# Reading a nanobody interface, one substitution at a time

The target is 6-carboxy-5,6,7,8-tetrahydropterin synthase from a Deltaproteobacteria bacterium, and the binder is a nanobody of 124 residues.

Target sequence, possibly one domain of the protein: MFTVYKERIFSAAHQVLEPDGTLEPVHGHNWRLKVHVSARGLDQRAMVIDFHHLDRVMTEVLSPFEGRLLNDVPPFHDTSPTAENVARHLFETIARRIDDDRVRVRRVELWETEDACAIFERPPSGIES

Starting nanobody: QVQLVESGGGLVQAGDSLRLACAASGITSSILLMGWFRQAPGKEREYIARISVPTGYTYYADSVKGRYTISRDNAKNTAYLQMNSLKPEDTANYYCAALTAEFFGGRFEFFFYWGQGTQVTVSS

Folding the sequences together gives this model.
Amino acid sequence: MFTVYKERIFSAAHQVLEPDGTLEPVHGHNWRLKVHVSARGLDQRAMVIDFHHLDRVMTEVLSPFEGRLLNDVPPFHDTSPTAENVARHLFETIARRIDDDRVRVRRVELWETEDACAIFERPPSGIES
Amino acid sequence: QVQLVESGGGLVQAGDSLRLACAASGITSSILLMGWFRQAPGKEREYIARISVPTGYTYYADSVKGRYTISRDNAKNTAYLQMNSLKPEDTANYYCAALTAEFFGGRFEFFFYWGQGTQVTVSS
């Protein structure tokens, strides 16, 4: 199995929504997104995926967030834009664009700061204990 | 340099209404949101309402939801806080805040600004 990744930095602010109805302060971050893509075999160009294609998909998926408040981008009007929820949303959105019979998005890492990361990843395939 | 000036505070009776205004000046960048905090004596600051400048989308703390309405006049770079059914526990210094985004060095940076505050006193 081969795995490749691309990284992108995007700048966005967010406000975490508390279940008790309080409003937390708004925070801006330089988020670092790392997207891992896997395949069991290479294509006719000997690649998992063209890095330029992956980069274009990431750019398009991130464009609604760039320089914006995450709370303005669905589903974050009503779902708290925590790093975990944003990572899951980015995984799902990118996977809808990328996944096929050979190629799968495996993992998204979303760094809120240099030392704080949320990971959303596909469970290990076909293994149940 | 961005400056925020609050106005409209004062002394009112319980059950009254009051409208606060926050005028932003010195704007050279995009305002993403404007909002209001309050601080009662001996208490922590409470973020109570905000409005998204690009979308008009609003959020309210449960403590004021249904009684307060935030709005904005984009032409004047001014946010308003309409406060209805005021209670003595709403007595506080009310601060306007704004978040801006500036494109610098190939990325956006975010800056948070605060006003001087305007006092609201609600007597029983």

Residues are numbered sequentially along each chain, not by an antibody scheme. The target's site is mostly loops, including Q15, L17, G21, L23 to V26, E66 to L69 and H77. Strands contribute S11 to A13 and H27 to N30, and a helix adds N71 and D72.

Every structure and every effect on binding here comes from computation, not experiment. Each round alters the baseline, the best design so far, and is compared with it.

## L32E and R50K

What happens when the binder takes L32E in CDR1 and R50K in CDR2? The predicted effect is strongly negative, and the baseline stands. L32 rested against target R68, and R50 hydrogen-bonded to target Q15. Lysine keeps the charge but offers less reach and fewer hydrogen-bond donors. The variant cannot be placed reliably on the target, so neither substitution can be singled out.

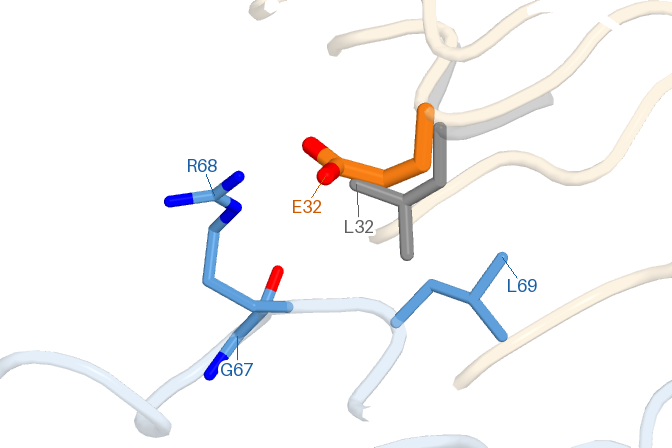
L32E beside target G67, R68 and L69, with the old side chain gray, the new one orange and target residues blue. Only one of the repeated predictions is pictured each time, with dashes for its possible hydrogen bonds; some don't hold up in repeat predictions, and the text doesn't count them.

## L33I and F108Y

How does the binder respond to L33I in CDR1 with F108Y in CDR3? The pair is computed to be neutral and is not kept. Isoleucine still meets target V26 and L69. Tyrosine preserves the backbone hydrogen bond to target S11 and the packing on E66 and G67. Binder T55 loses its hydrogen bond to target D72, at no evident net cost.

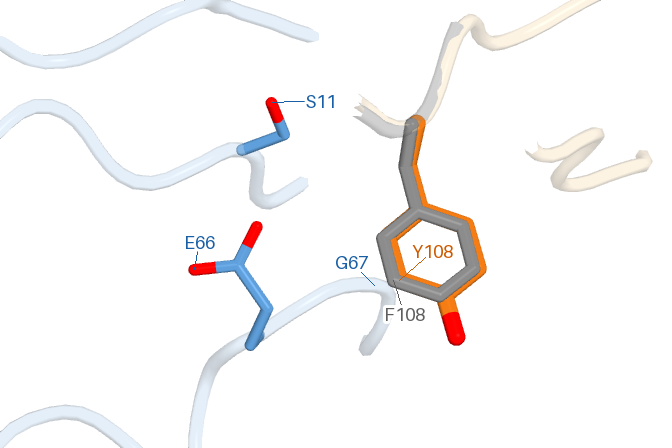
F108Y beside target S11, E66 and G67.

## Y57R and L99F

What about Y57R in CDR2 together with L99F in CDR3? This is computed to be favorable, and both enter the baseline. Arginine keeps tyrosine's contact with target H77 and adds a hydrogen bond to its backbone. Leucine only grazed target A13 and V26, whereas the larger phenylalanine settles against them.

Binder F112 also gains target V26, while binder L32 leaves target R68. Binder Y59 trades target L17 and its own bond to H77 for contact with L23. Either substitution, or both, could account for the gain.

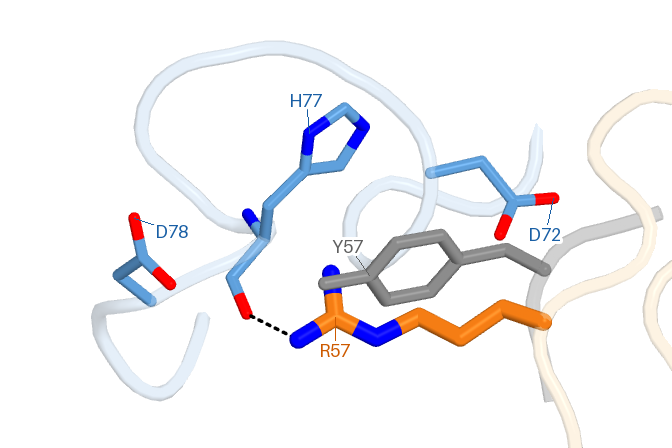
Y57R beside target D72, H77 and D78.

## T100V

Does T100V in CDR3 make a difference? The predicted effect is negligible, and threonine stays. Neither side chain holds a lasting contact with the target, which probably explains why exchanging a hydroxyl for a methyl matters so little.

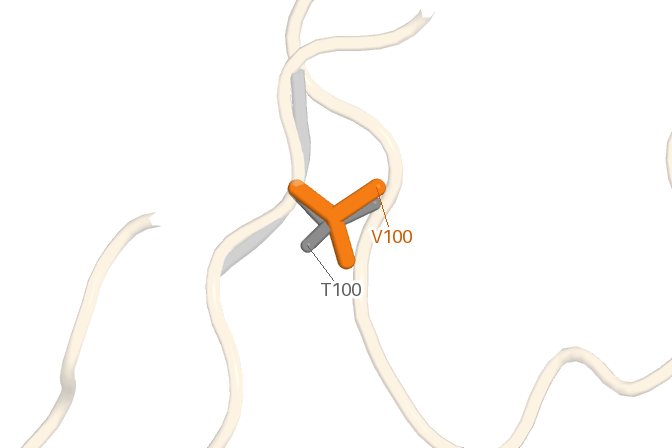
T100V, with no target residue near enough to draw.

## L33V

What does L33V do in CDR1? It is computed to be neutral, leaving the baseline unchanged. The shorter valine only brushes target V26 and L69, where leucine packed. Binder F112 loses target V26, but framework Y47 gains target E24 and P25, and Y59 shifts from target L23 to L17. These changes may cancel.

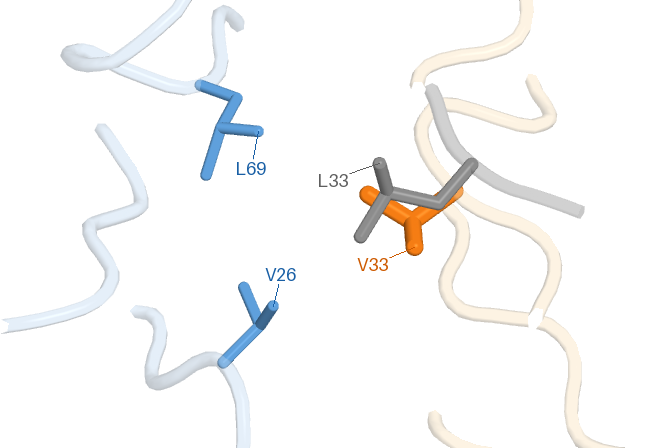
L33V beside target V26 and L69.

## P54E and F112Y

How do P54E in CDR2 and F112Y in CDR3 fare? Their predicted effect is positive, and both are carried forward. Phenylalanine lay against target V26; tyrosine, with its added hydroxyl, hydrogen-bonds to that residue's backbone. Binder Y47 gains target E24 and P25, and Y59 regains target L17.

Proline scarcely reached target D72, and glutamate now puts a like charge near it, ordinarily a liability. The pair comes out ahead nonetheless, though the credit cannot be divided.

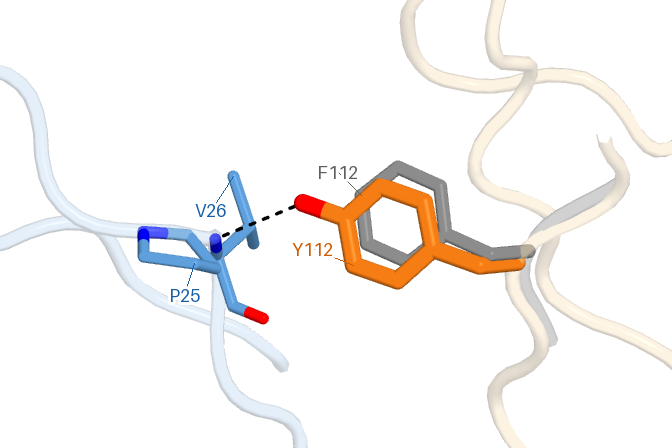
F112Y beside target P25 and V26.

## Y59H

What follows from Y59H in CDR2? It is computed to be unfavorable, so tyrosine remains. Tyrosine packed on target L17, while the smaller, more polar histidine meets L23. Binder Y47 loses target E24 and P25, and framework D62 loses its backbone hydrogen bond to target G21. The large ring seems to help seat this whole loop.

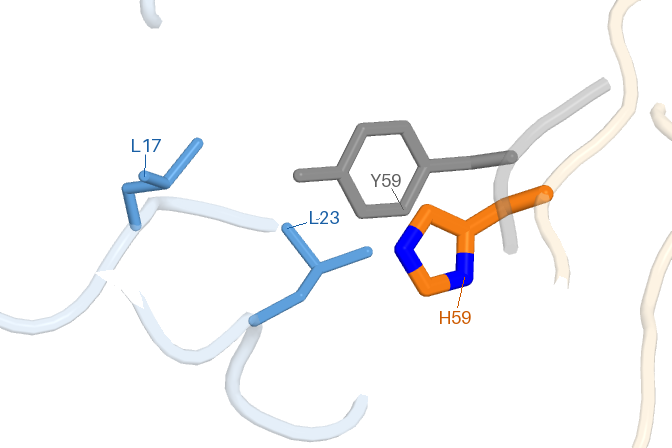
Y59H beside target L17 and L23.

## F108V and Y112L

Where do two CDR3 substitutions, F108V and Y112L, take the design? The predicted effect is strongly negative, and both are dropped. Valine touches target S11 but lacks phenylalanine's backbone hydrogen bond there and its packing on E66 and G67. Leucine loses tyrosine's bond to target V26 and finds no stable partner. Binder F110 also exchanges target G67 for H29. Two aromatic rings go at once, so their costs cannot be separated here.

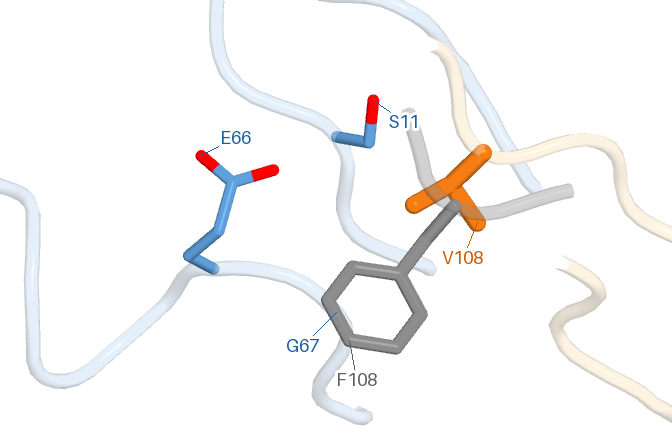
F108V beside target S11, E66 and G67.

## R50F and R107M

What comes of R50F in CDR2 with R107M in CDR3? The combination is computed to be unfavorable and is set aside. Phenylalanine packs on target V26 but cannot replace arginine's hydrogen bond to Q15. Residue 107 only skims target I9, S11 and N30 in either form, making position 50 the likelier cause.

Binder Y47 loses target E24 and P25, and Y59 loses L17. New contacts from binder F37 to target P25 and from Y59 to target D72 apparently do not compensate.

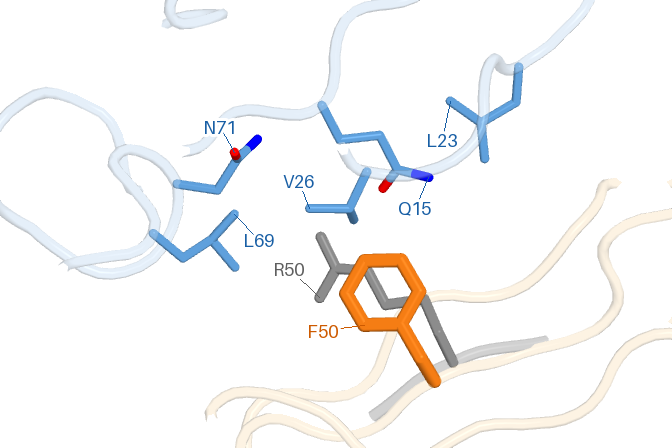
R50F beside target Q15, L23, V26, L69 and N71.

## Y59D

And Y59D in CDR2? The predicted effect is negative, and the baseline holds. Like histidine, aspartate meets target L23 in place of L17, and the same Y47 and D62 contacts disappear. Two different polar residues give one pattern, suggesting that tyrosine's size and nonpolar face are what count.

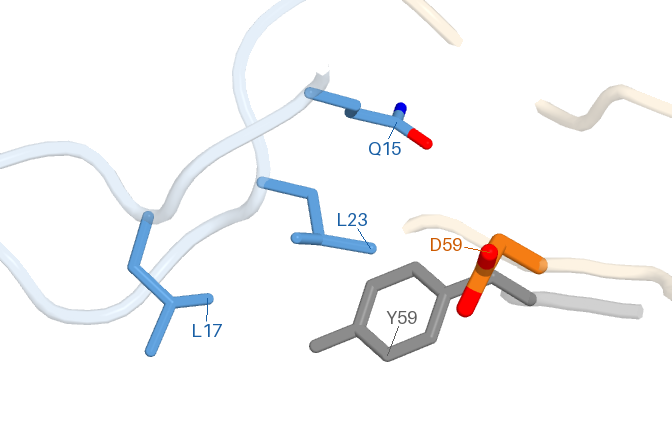
Y59D beside target Q15, L17 and L23.

## L33F and F99P

What does the binder make of L33F in CDR1 and F99P in CDR3? They are computed to be highly unfavorable, and neither is retained. Leucine packed on target V26 and L69, and phenylalanine on A13 and V26. The variant has no trustworthy bound arrangement to inspect. A ring at 33 might crowd the patch, while proline removes the ring at 99 and constrains the backbone.

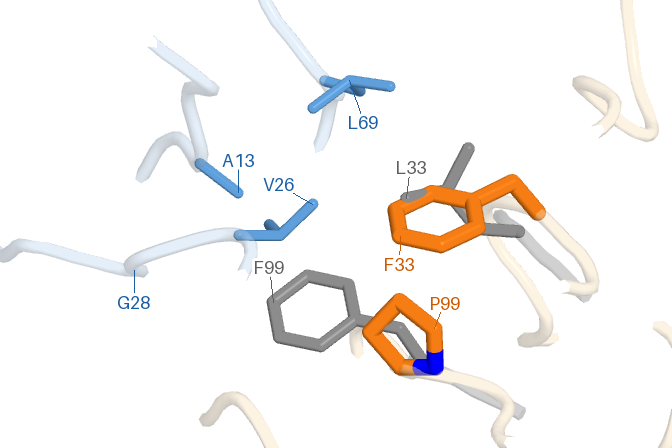
L33F and F99P beside target A13, V26, G28 and L69.

## A101L and Y112T

How does CDR3 behave with A101L and Y112T? The predicted effect is negative, so the baseline stays. Leucine contacts target G67 as alanine did, while threonine loses the bond to target V26. Binder F108 still touches target S11 but gives up its hydrogen bond and its contacts with E66 and G67, perhaps displaced by the bulkier leucine. Binder E54 and R57 pick up target R68 and D72, respectively, without making up the difference.

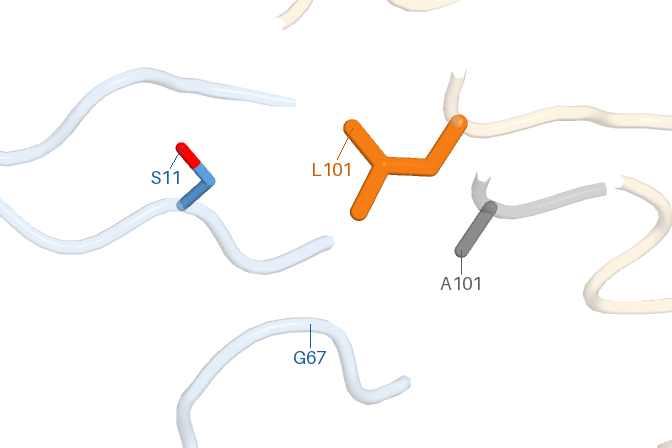
A101L beside target S11 and G67.

## F99S

What is the effect of F99S in CDR3? It is computed to be very unfavorable, and phenylalanine stays. No dependable complex emerges, and this time one substitution is responsible. Small, polar serine presumably cannot cover the nonpolar surface of target A13 and V26 as the ring did.

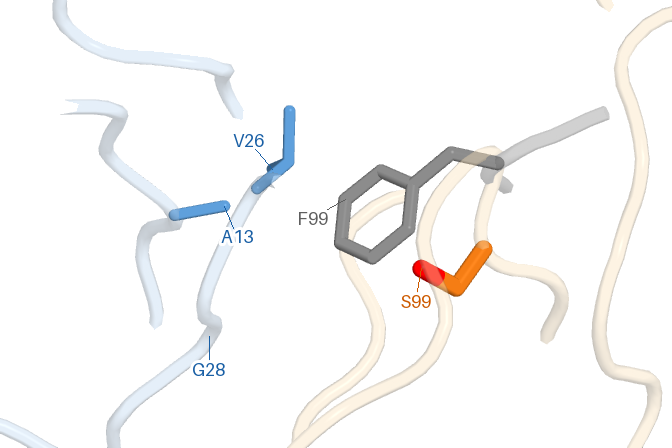
F99S beside target A13, V26 and G28.

## V53A and Y112E

What happens with V53A in CDR2 and Y112E in CDR3? The predicted effect is about nil, and neither is adopted. Position 53 has no persistent target contact before or after. Glutamate forfeits tyrosine's bond to target V26, and binder F110 loses target G67. The contacts do not explain why these losses are tolerated.

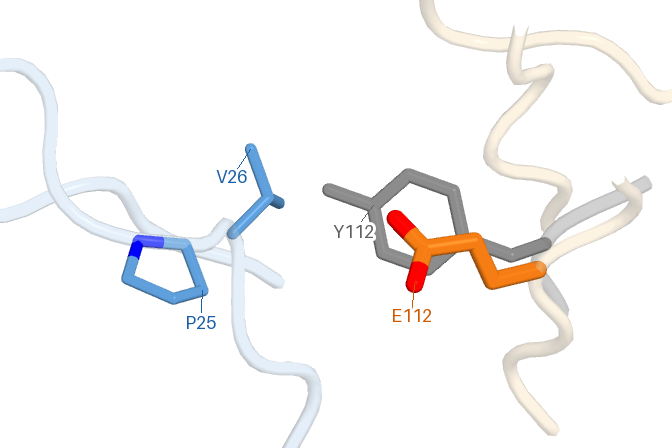
Y112E beside target P25 and V26.

## Y112W

How does Y112W fare in CDR3? It is computed to be unfavorable and is not kept. Tryptophan preserves the hydrogen bond to the backbone of target V26 and adds packing there, but binder L33 loses target L69. The larger ring may disturb the surrounding fit, so an added contact need not be a gain.

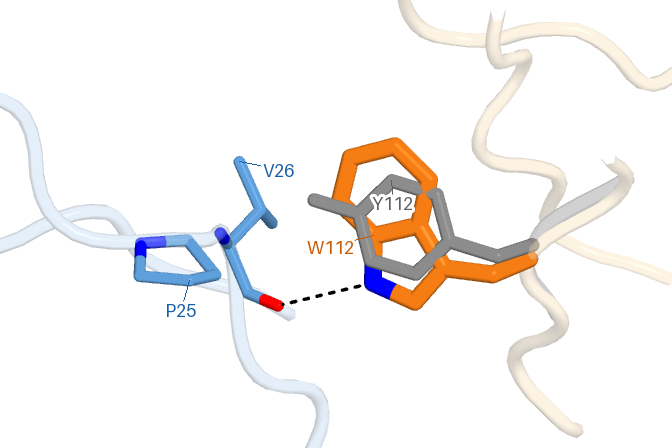
Y112W beside target P25 and V26.

## F104V and Y112E

What if Y112E is paired with F104V, also in CDR3? The result is computed to be neutral, and the baseline is unchanged. Neither residue at 104 engages the target consistently, and glutamate again gives up the bond to target V26. Two neutral results suggest that this bond is dispensable.

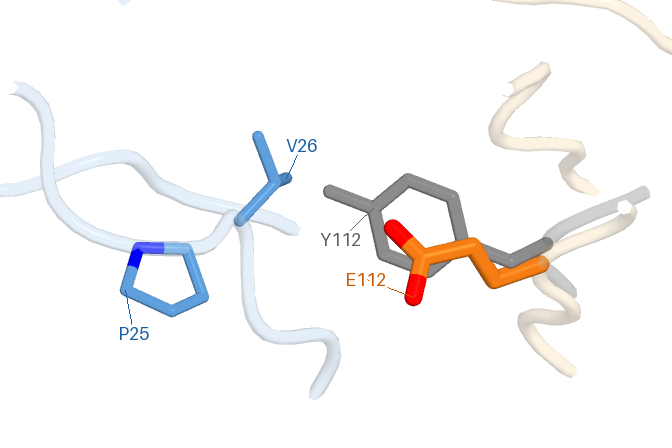
Y112E beside target P25 and V26.

## L33V

What does L33V in CDR1 do on the present baseline? The predicted effect is positive, and valine is carried forward. It keeps leucine's contact with target V26 while releasing L69. Binder F37 gains target P25, F99 gains H27, and Y112 now packs on V26. The smaller side chain may let its neighbors close in. The same substitution was neutral before P54E and F112Y, so its value appears to depend on context.

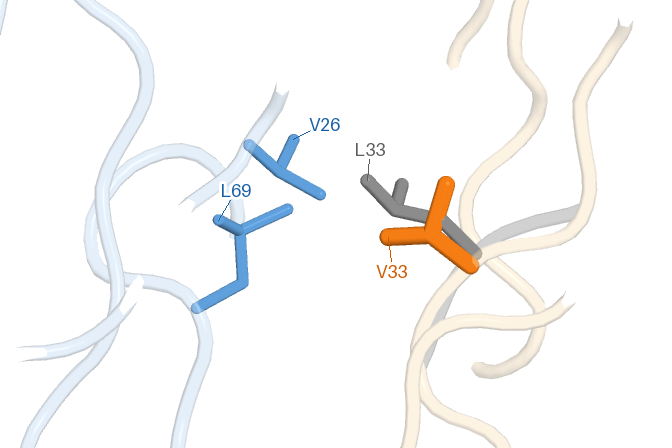
L33V beside target V26 and L69.

## F108M

What results from F108M in CDR3? It is computed to be unfavorable, and phenylalanine remains. Like valine, methionine touches target S11 but loses the backbone hydrogen bond and the contacts with E66 and G67. Binder F110 also loses target G67, and Y112 no longer packs on V26. Since tyrosine preserved this position's contacts, a flat aromatic ring is probably what holds the loop in place.

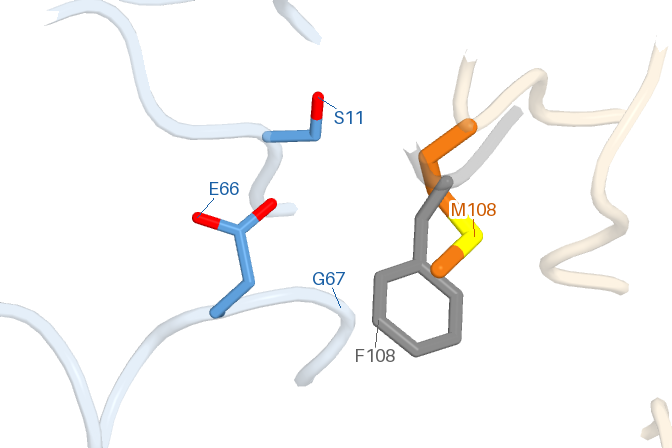
F108M beside target S11, E66 and G67.

## What this target wants

The best design carries L33V, P54E, Y57R, L99F and F112Y. Its predicted binding is far better than that of the starting nanobody, and its interface is modelled with confidence.

Its sequence is: QVQLVESGGGLVQAGDSLRLACAASGITSSILVMGWFRQAPGKEREYIARISVETGRTYYADSVKGRYTISRDNAKNTAYLQMNSLKPEDTANYYCAAFTAEFFGGRFEFFYYWGQGTQVTVSS

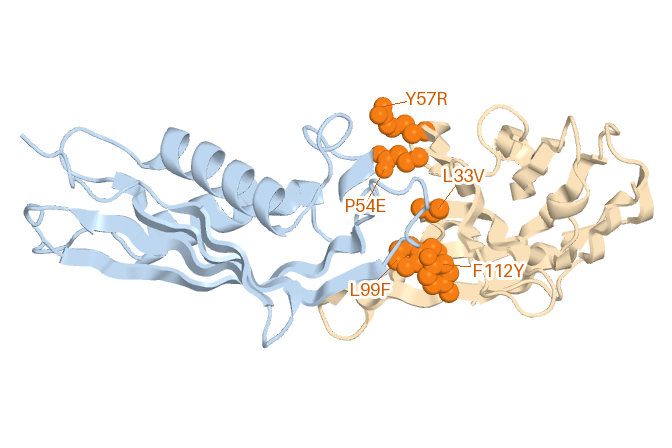
The whole final complex, with the target pale blue, the binder pale orange and the side chains that differ from the start as orange spheres.

The predictions favor an aromatic core in the binder's CDR3: F99 over target A13, V26 and H27, and phenylalanine or tyrosine at 108 against target S11, E66 and G67. Binder F110, never varied, lies across the target's strands. Beside target V26 they favor a compact aliphatic residue at 33, with valine best in the final context. Tyrosine suits 112, although glutamate is tolerated.

Around that core, binder Y59 packs on target L17 and seems to support the framework contacts of Y47 and D62. Polar CDR2 side chains complete the modelled interface: R50 bonds to target Q15, S52 and T55 to D72, and R57 to the backbone of H77, while E54 ends up in a salt bridge with target R68.

The predictions argue against serine at 99, histidine or aspartate at 59, nonaromatic residues at 108 and tryptophan at 112. Replacing R50 or enlarging A101 also looks risky, though these were tried only in pairs. Substitutions at 53, 100 and 104, which lack lasting target contact, bring no predicted gain.